# Side-chain requirements of a minibinder against a peptidyl-prolyl cis-trans isomerase

The surface that the binder covered on the target, a peptidyl-prolyl cis-trans isomerase, combined nonpolar side chains from its strands and a helix with charged and polar groups, mostly from its loops. The 92-residue binder met it with two helices and a loop. All structures and binding effects described here were computed, and however plausible, they remain unmeasured predictions.

Target sequence: MSLIATFDTSRGPIVVELYPEKAPLTVANFVNLARRGFYNGLSFHRVIADFMIQGGCPEGSGRGGPGYRFEDEANNGVGHERGVLSMANAGPNTNGSQFFITHTATPWLDGKHTVFGKVTQGLDVVDSVAQGDTINTLTIEGDTDAVLAAKADRVAEWNKILAA

Starting binder sequence: MIEELRKSFKEIKELGRKIGIDDDNPDFMYMDHLIELAEGDREEFIRVFRNSEKSFFGYIYREYKDDDDPDVREYVRKIREFRRLLREEANR

Structure prediction before any mutation:
């Protein structure tokens, strides 16, 4: 079953197919945060021309996260081509809530950042996003319950932190 | 010069460790990629660097603009020097 994330941004929609079999923990984290409304209203706080757009920081500063970190799934056989959704980090096993979408292939990131989806519509929107543009809403379609159930213990731990 | 870029990059990583930045930091991986392009594909180096220079370095400066820690200030100073060396290489 396909899981589809739609980023309703200030520049238009970006539609992303998620990879729950390639990055199950990462997708569970992303889906859980999205269902909680965590990403709604956040900005693309870092945009690097001909590289990527980055968002998912609750503070808009690049220093924020969900209050927890989790391990990489970066050796999953999916490389950084144009239009992938991948996890931002501050080194090994420091994933939180921040993500980026690539403008172009970035193969030097392979094995260091977990790719967990690909853009299927709205690459032109990705190209047009500027620093400060917002995610108005982020919605997930598909069998999100199955994804969360597969990582239920981790999701429960994360939700205790998110509720505090 | 490539040698100067590599030396400058090594110094940046040393300073980064002092302020808690891991050697696998994405900014360092991007800087290393720029040096590799400058070594092996000058036309692509110029295109990538010129398109990304302001946004890449501007983000780093903004991240640390209010930090008075002397080690952070030295780190940012070395980042500015690395940027200058990249410009010189692109204009060579």
């Amino acid at each position: 079953m396909s899981l589809i994330a739609t980023f309703d941004t200030s520049r238009g929609p970006i539609v992303v197919e998620l990879y729950p079999e390639k990055a199950p923990l990462t997708v569970a984290n992303f889906v859980n945060l999205a269902r909680r409304g965590f990403y709604n209203g956040l900005s693309f706080h870092r945009v690097i021309a001909d590289f990527m757009i980055q968002g998912g920081c609750p503070e808009g500063s690049g220093r924020g996260g969900p209050g927890y970190r989790f391990e990489d799934e970066a050796n999953n056989g999916v490389g950084h081509e144009r239009g992938v959704l991948s996890m931002a980090n501050a080194g090994p096993n420091t994933n939180g809530s921040q993500f980026f979408i690539t403008h172009t292939a970035t193969p030097w990131l392979d094995g260091k950042h977990t790719v967990f989806g690909k853009v299927t519509q709205g690459l032109d929107v990705v190209d047009s996003v500027a620093q400060g543009d917002t995610i108005n809403t982020l919605t997930i379609e598909g069998d999100t319950d199955a994804v969360l159930a597969a990582k239920a213990d981790r999701v429960a731990e994360w939700n205790k932190i998110l509720a505090a | 010069m490539i040698e100067e870029l590599r030396k400058s990059f090594k110094e940046i990583k040393e300073l980064g460790r002092k302020i808690g930045i891991d050697d696998d930091n994405p900014d360092f991986m991007y800087m290393d990629h720029l040096i590799e392009l400058a070594e092996g594909d000058r036309e692509e180096f110029i295109r990538v660097f010129r398109n990304s220079e302001k946004s890449f370095f501007g983000y780093i400066y903004r991240e640390y603009k209010d930090d008075d820690d002397p080690d952070v200030r030295e780190y940012v100073r070395k980042i500015r020097e690395f940027r200058r060396l990249l410009r010189e290489e692109a204009n060579r």

Each mutant was made from, and compared with, the best design up to that point, termed the baseline.

## Helix 3 and the aromatic patch

The mutation S55Y replaced a helix 3 serine that lay against the target's Ile48 and hydrogen-bonded to the backbone of its Ala49. With tyrosine there, predicted engagement was severely impaired, and no reliable bound arrangement emerged. A serine so close to the target's backbone probably occupied too little space for a ring to take its place.

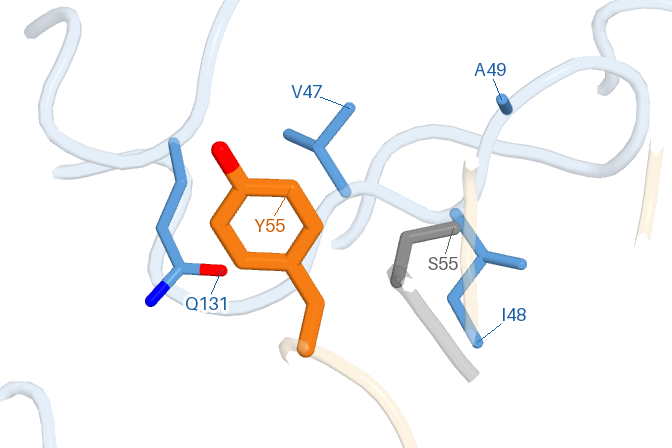
Close-up of S55Y near target Val47, Ile48, Ala49 and Gln131, with the old side chain in gray, the new one in orange and target residues in blue. These views use one predicted model apiece and draw its polar contacts as dashes; only those that persist from model to model count as bonds in the text.

R47Q and Y59E were introduced together in helix 3, where Arg47 had formed a salt bridge with target Asp50 and Tyr59 had rested on target His45 and Arg46. The binder's predicted hold loosened, and its placement became uncertain. Loss of either the charge pair or the aromatic packing could have been responsible.

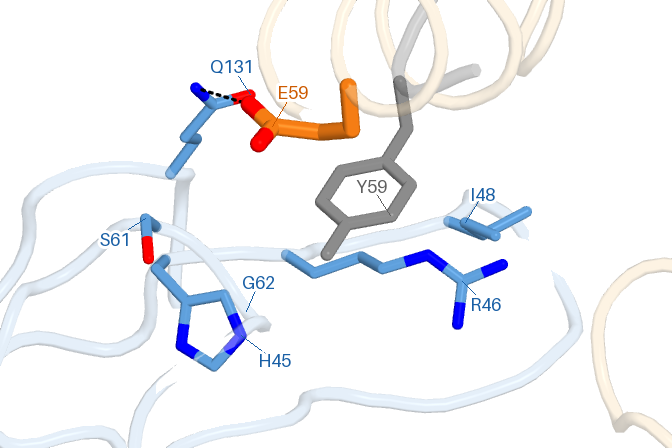
Y59E beside target His45, Arg46, Ile48, Ser61, Gly62 and Gln131.

Y30V changed a helix 2 tyrosine that contacted the target's Phe51 and Trp108. The predicted effect was a large impairment, leaving no dependable model of the complex. Valine was probably too short to span this aromatic patch, and its branched side chain is also less favorable in a helix.

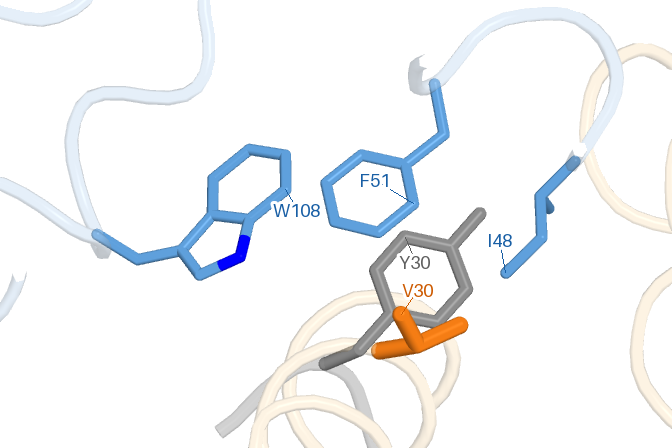
Y30V with target Ile48, Phe51 and Trp108.

S55W again replaced the serine next to target Ile48 and Ala49. The complex was predicted to be far looser than the baseline and could not be modelled with confidence. As with tyrosine, crowding and loss of the hydrogen bond offered the simplest explanation.

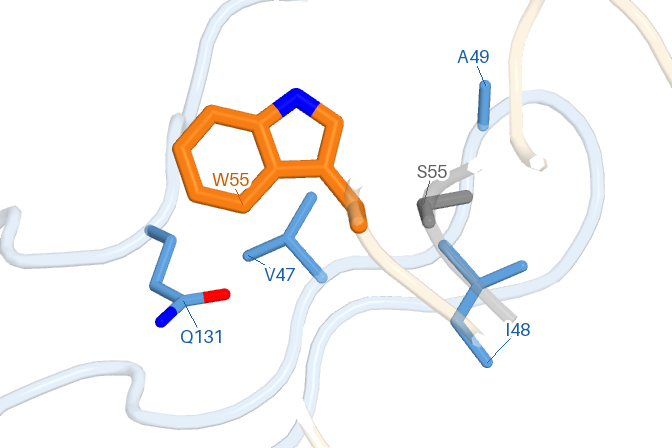
S55W among target Val47, Ile48, Ala49 and Gln131.

## Helix 2 and the polar contacts around it

D27E and E63K altered two acidic binder residues: Asp27 had paired with target Arg46, and Glu63 had made a backbone hydrogen bond with target Arg63. Predicted engagement fell sharply, and the binder had no well-defined position. The longer glutamate may have misaligned the salt bridge, or the lysine may have been repelled by Arg63; the effects could not be separated.

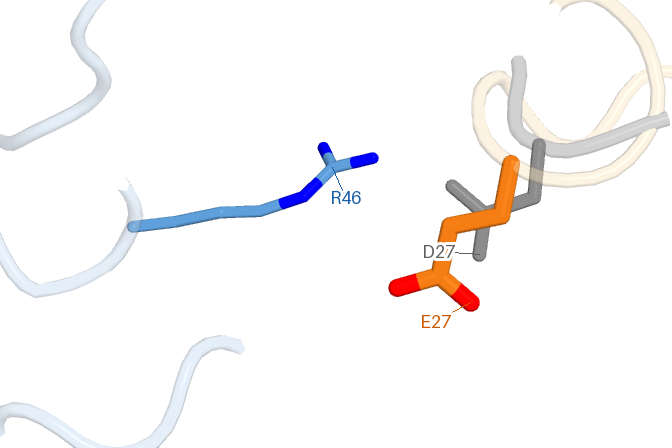
D27E next to target Arg46.

D27M and M29Q changed the same aspartate along with a helix 2 methionine that touched target Trp108, Leu109 and Lys112. The hold was expected to loosen, and no convincing complex was obtained. The pair removed a charge opposite Arg46 and placed a polar amide against a largely nonpolar surface, either of which could have been costly.

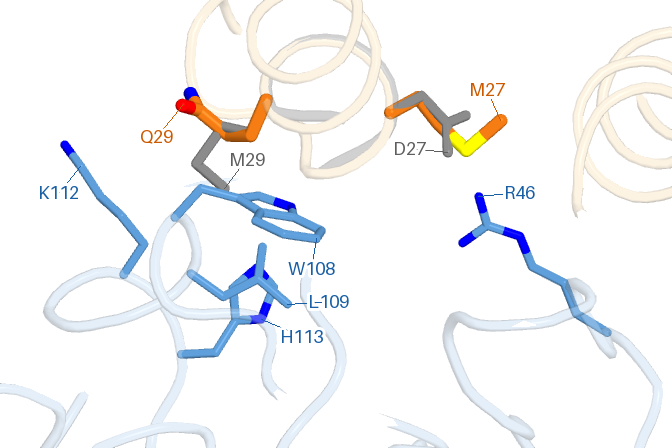
M29Q and D27M laid onto the earlier design's pose, with target Arg46, Trp108, Leu109, Lys112 and His113.

N25S and M29L combined a change to a binder loop asparagine, which had no persistent target contact, with another replacement of Met29. The prediction was a large improvement, and this mutant became the baseline. Ser25 also made no lasting contact, while Leu29 retained target Leu109 and Lys112 but not Trp108. The binder's Asp24 now lay against Lys112 in addition to forming a salt bridge with it. Leucine may have fitted more snugly, or serine may have settled the loop, but neither mutation was tested alone.

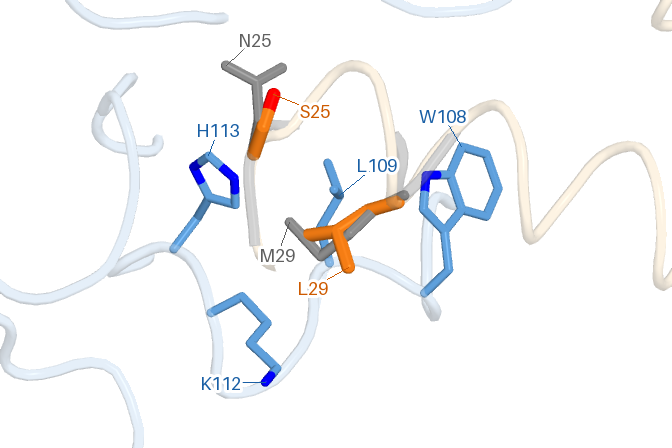
M29L and N25S with target Trp108, Leu109, Lys112 and His113.

## The binder loop and the approach to Trp108

D22E lengthened a loop aspartate that touched target Gly91, and the accompanying S55K replaced the serine at target Ile48 and Ala49. The complex was predicted to be much looser than the new baseline, with no trustworthy docking arrangement. Lysine fitted the pattern of larger residues faring poorly at position 55, although D22E may have contributed.

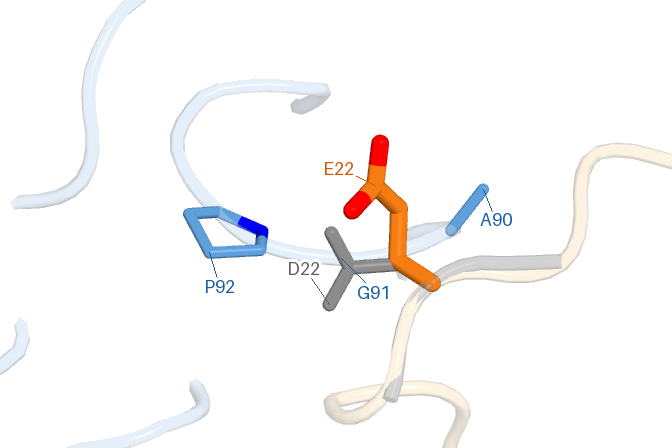
D22E laid onto the earlier design's pose, near target Ala90, Gly91 and Pro92.

Y30F removed only the hydroxyl from the tyrosine on target Phe51 and Trp108. Predicted engagement was impaired. Phenylalanine kept both partners, so the contacts did not explain the decline, though the hydroxyl evidently mattered in the model.

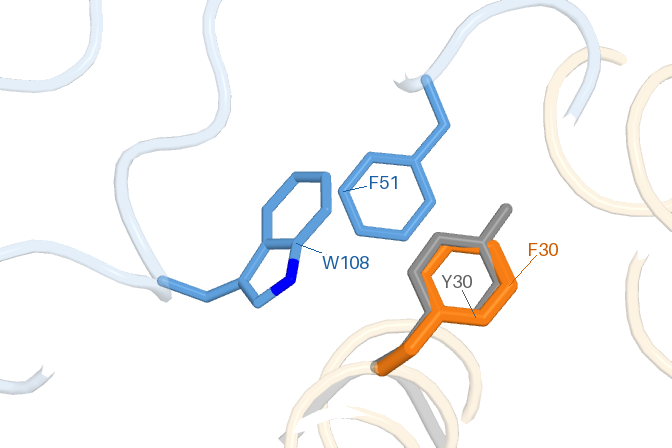
Y30F against target Phe51 and Trp108.

D24S replaced the loop aspartate that lay against target Lys112 and paired with its charge. The predicted hold loosened. Serine only grazed target Gly91, Pro92 and Lys112, and the binder's Pro26 lost a contact with target Asn89. The salt bridge had probably helped to anchor this loop.

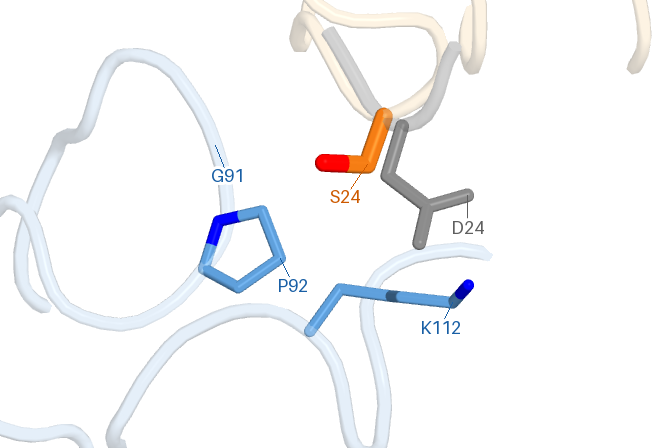
D24S near target Gly91, Pro92 and Lys112.

H33R exchanged a helix 2 histidine that rested on target Trp108. The result was a large predicted impairment. Arginine still reached Trp108, but the contact between binder Pro26 and target Asn89 was again lost. A long, charged chain may have suited the tryptophan less well than a compact ring, though the contacts hardly accounted for so large an effect.

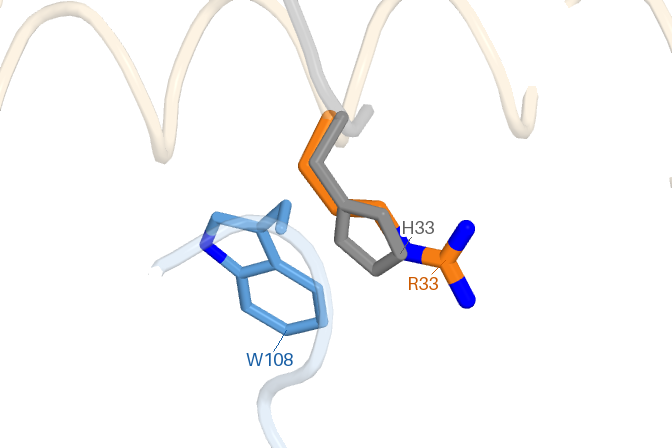
H33R beside target Trp108.

## The surface around Phe51 and the adjoining loop

Y30S and S52E replaced the tyrosine on target Phe51 and Trp108 and a helix 3 serine that only brushed target Ile48 and Ala49. The modelled complex was far looser than the baseline, and its geometry was left unresolved. Given the valine result, loss of the ring could have sufficed, so the role of Glu52 remained unknown.

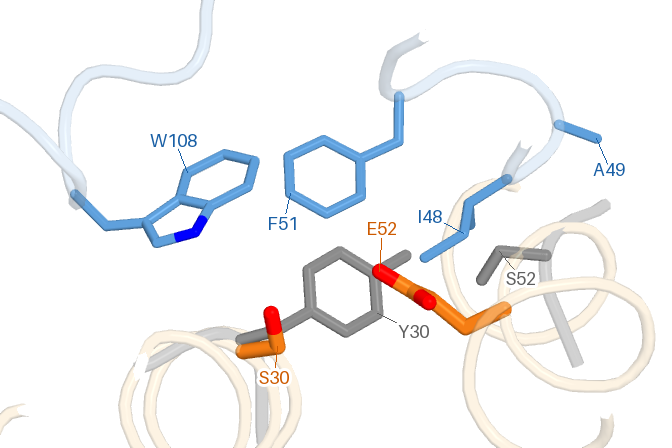
Y30S and S52E laid onto the earlier design's pose, with target Ile48, Ala49, Phe51 and Trp108.

P26F replaced a proline at the start of helix 2 that contacted target Asn89 and His113. Predicted engagement was enhanced, and the mutation was carried forward. The phenyl ring reached target Arg46, Phe51, Met52, Phe100 and Leu109, apparently filling a largely hydrophobic pocket that proline had left open.

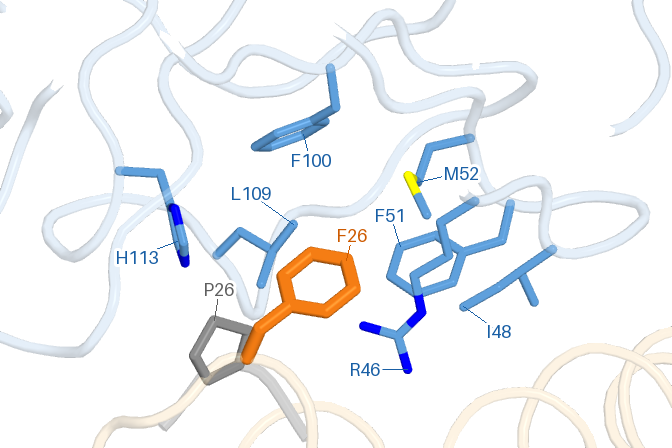
P26F among target Arg46, Phe51, Met52, Phe100, Leu109 and His113.

S52P changed the serine that lightly touched target Ile48 and Ala49. The predicted hold tightened, and this mutant became the baseline. Pro52 settled against target Phe51, binder Val48 gained a contact with target Trp108, and binder Phe26 exchanged target Phe100 for Ile48. Proline usually disturbs a helix, but here its nonpolar ring, perhaps with a local shift of the backbone, seemed to improve the fit.

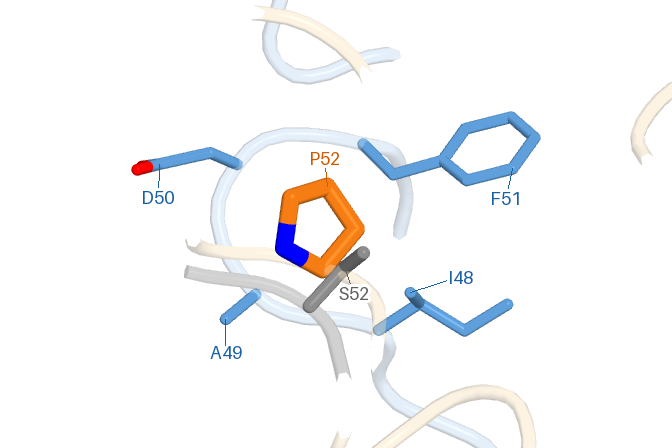
S52P with target Ile48, Ala49, Asp50 and Phe51.

D24S was then made in this baseline, where the aspartate still lay against target Lys112 and formed the salt bridge. The predicted impairment was large, and the baseline was retained. Serine merely skimmed target Gly91 and Pro92. Binder Phe26 regained target Phe100 but lost Arg46 and Ile48, and binder Val48 left target Trp108, suggesting that the salt bridge helped to position the hydrophobic contacts as well.

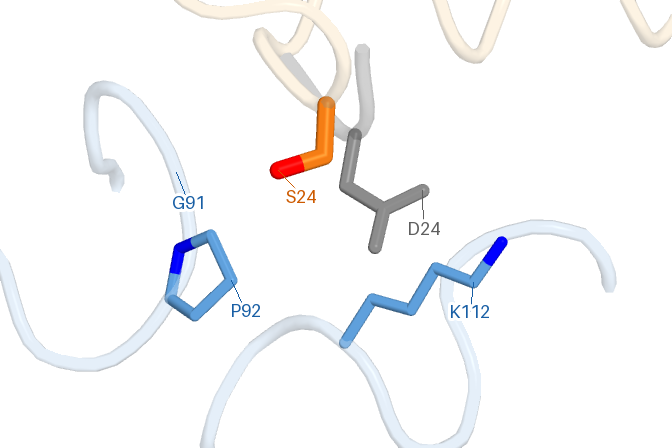
D24S alongside target Gly91, Pro92 and Lys112.

## The interface as a whole

The best design carried N25S, P26F, M29L and S52P. Its interface was modelled with confidence, and its predicted binding was far better than that of the starting design.

Final binder sequence: MIEELRKSFKEIKELGRKIGIDDDSFDFLYMDHLIELAEGDREEFIRVFRNPEKSFFGYIYREYKDDDDPDVREYVRKIREFRRLLREEANR

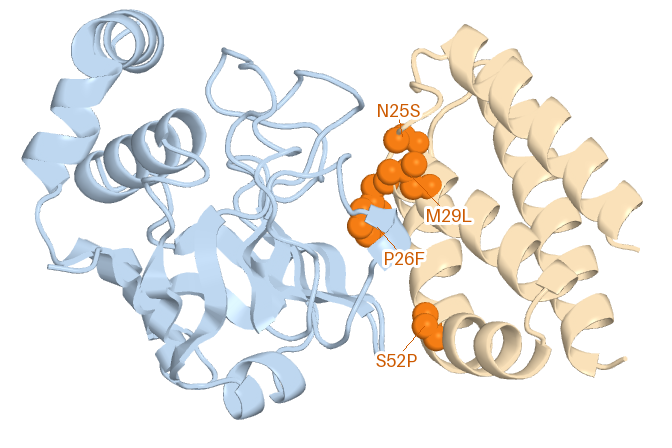
The whole final complex, with the target in pale blue, the binder in pale orange and side chains that differ from the start as orange spheres.

The predictions favored a nonpolar center built around the target's Phe51, Met52, Trp108 and Leu109. On the binder, this meant phenylalanine at position 26 in the pocket, proline at 52 against Phe51, and tyrosine at 30 and histidine at 33 on Trp108. Leucine at 29 was favored in combination with serine at 25.

Around that center, they favored aspartate at binder position 24 opposite target Lys112 and a small serine at 55 against the backbone of target Ala49. Binder Asp27 and Tyr59, both facing target Arg46, also persisted, although they had been changed only in double mutants. The changes to avoid, according to the predictions, were bulk at position 55, loss of the charge at 24, arginine at 33, and loss of either the ring or the hydroxyl at 30.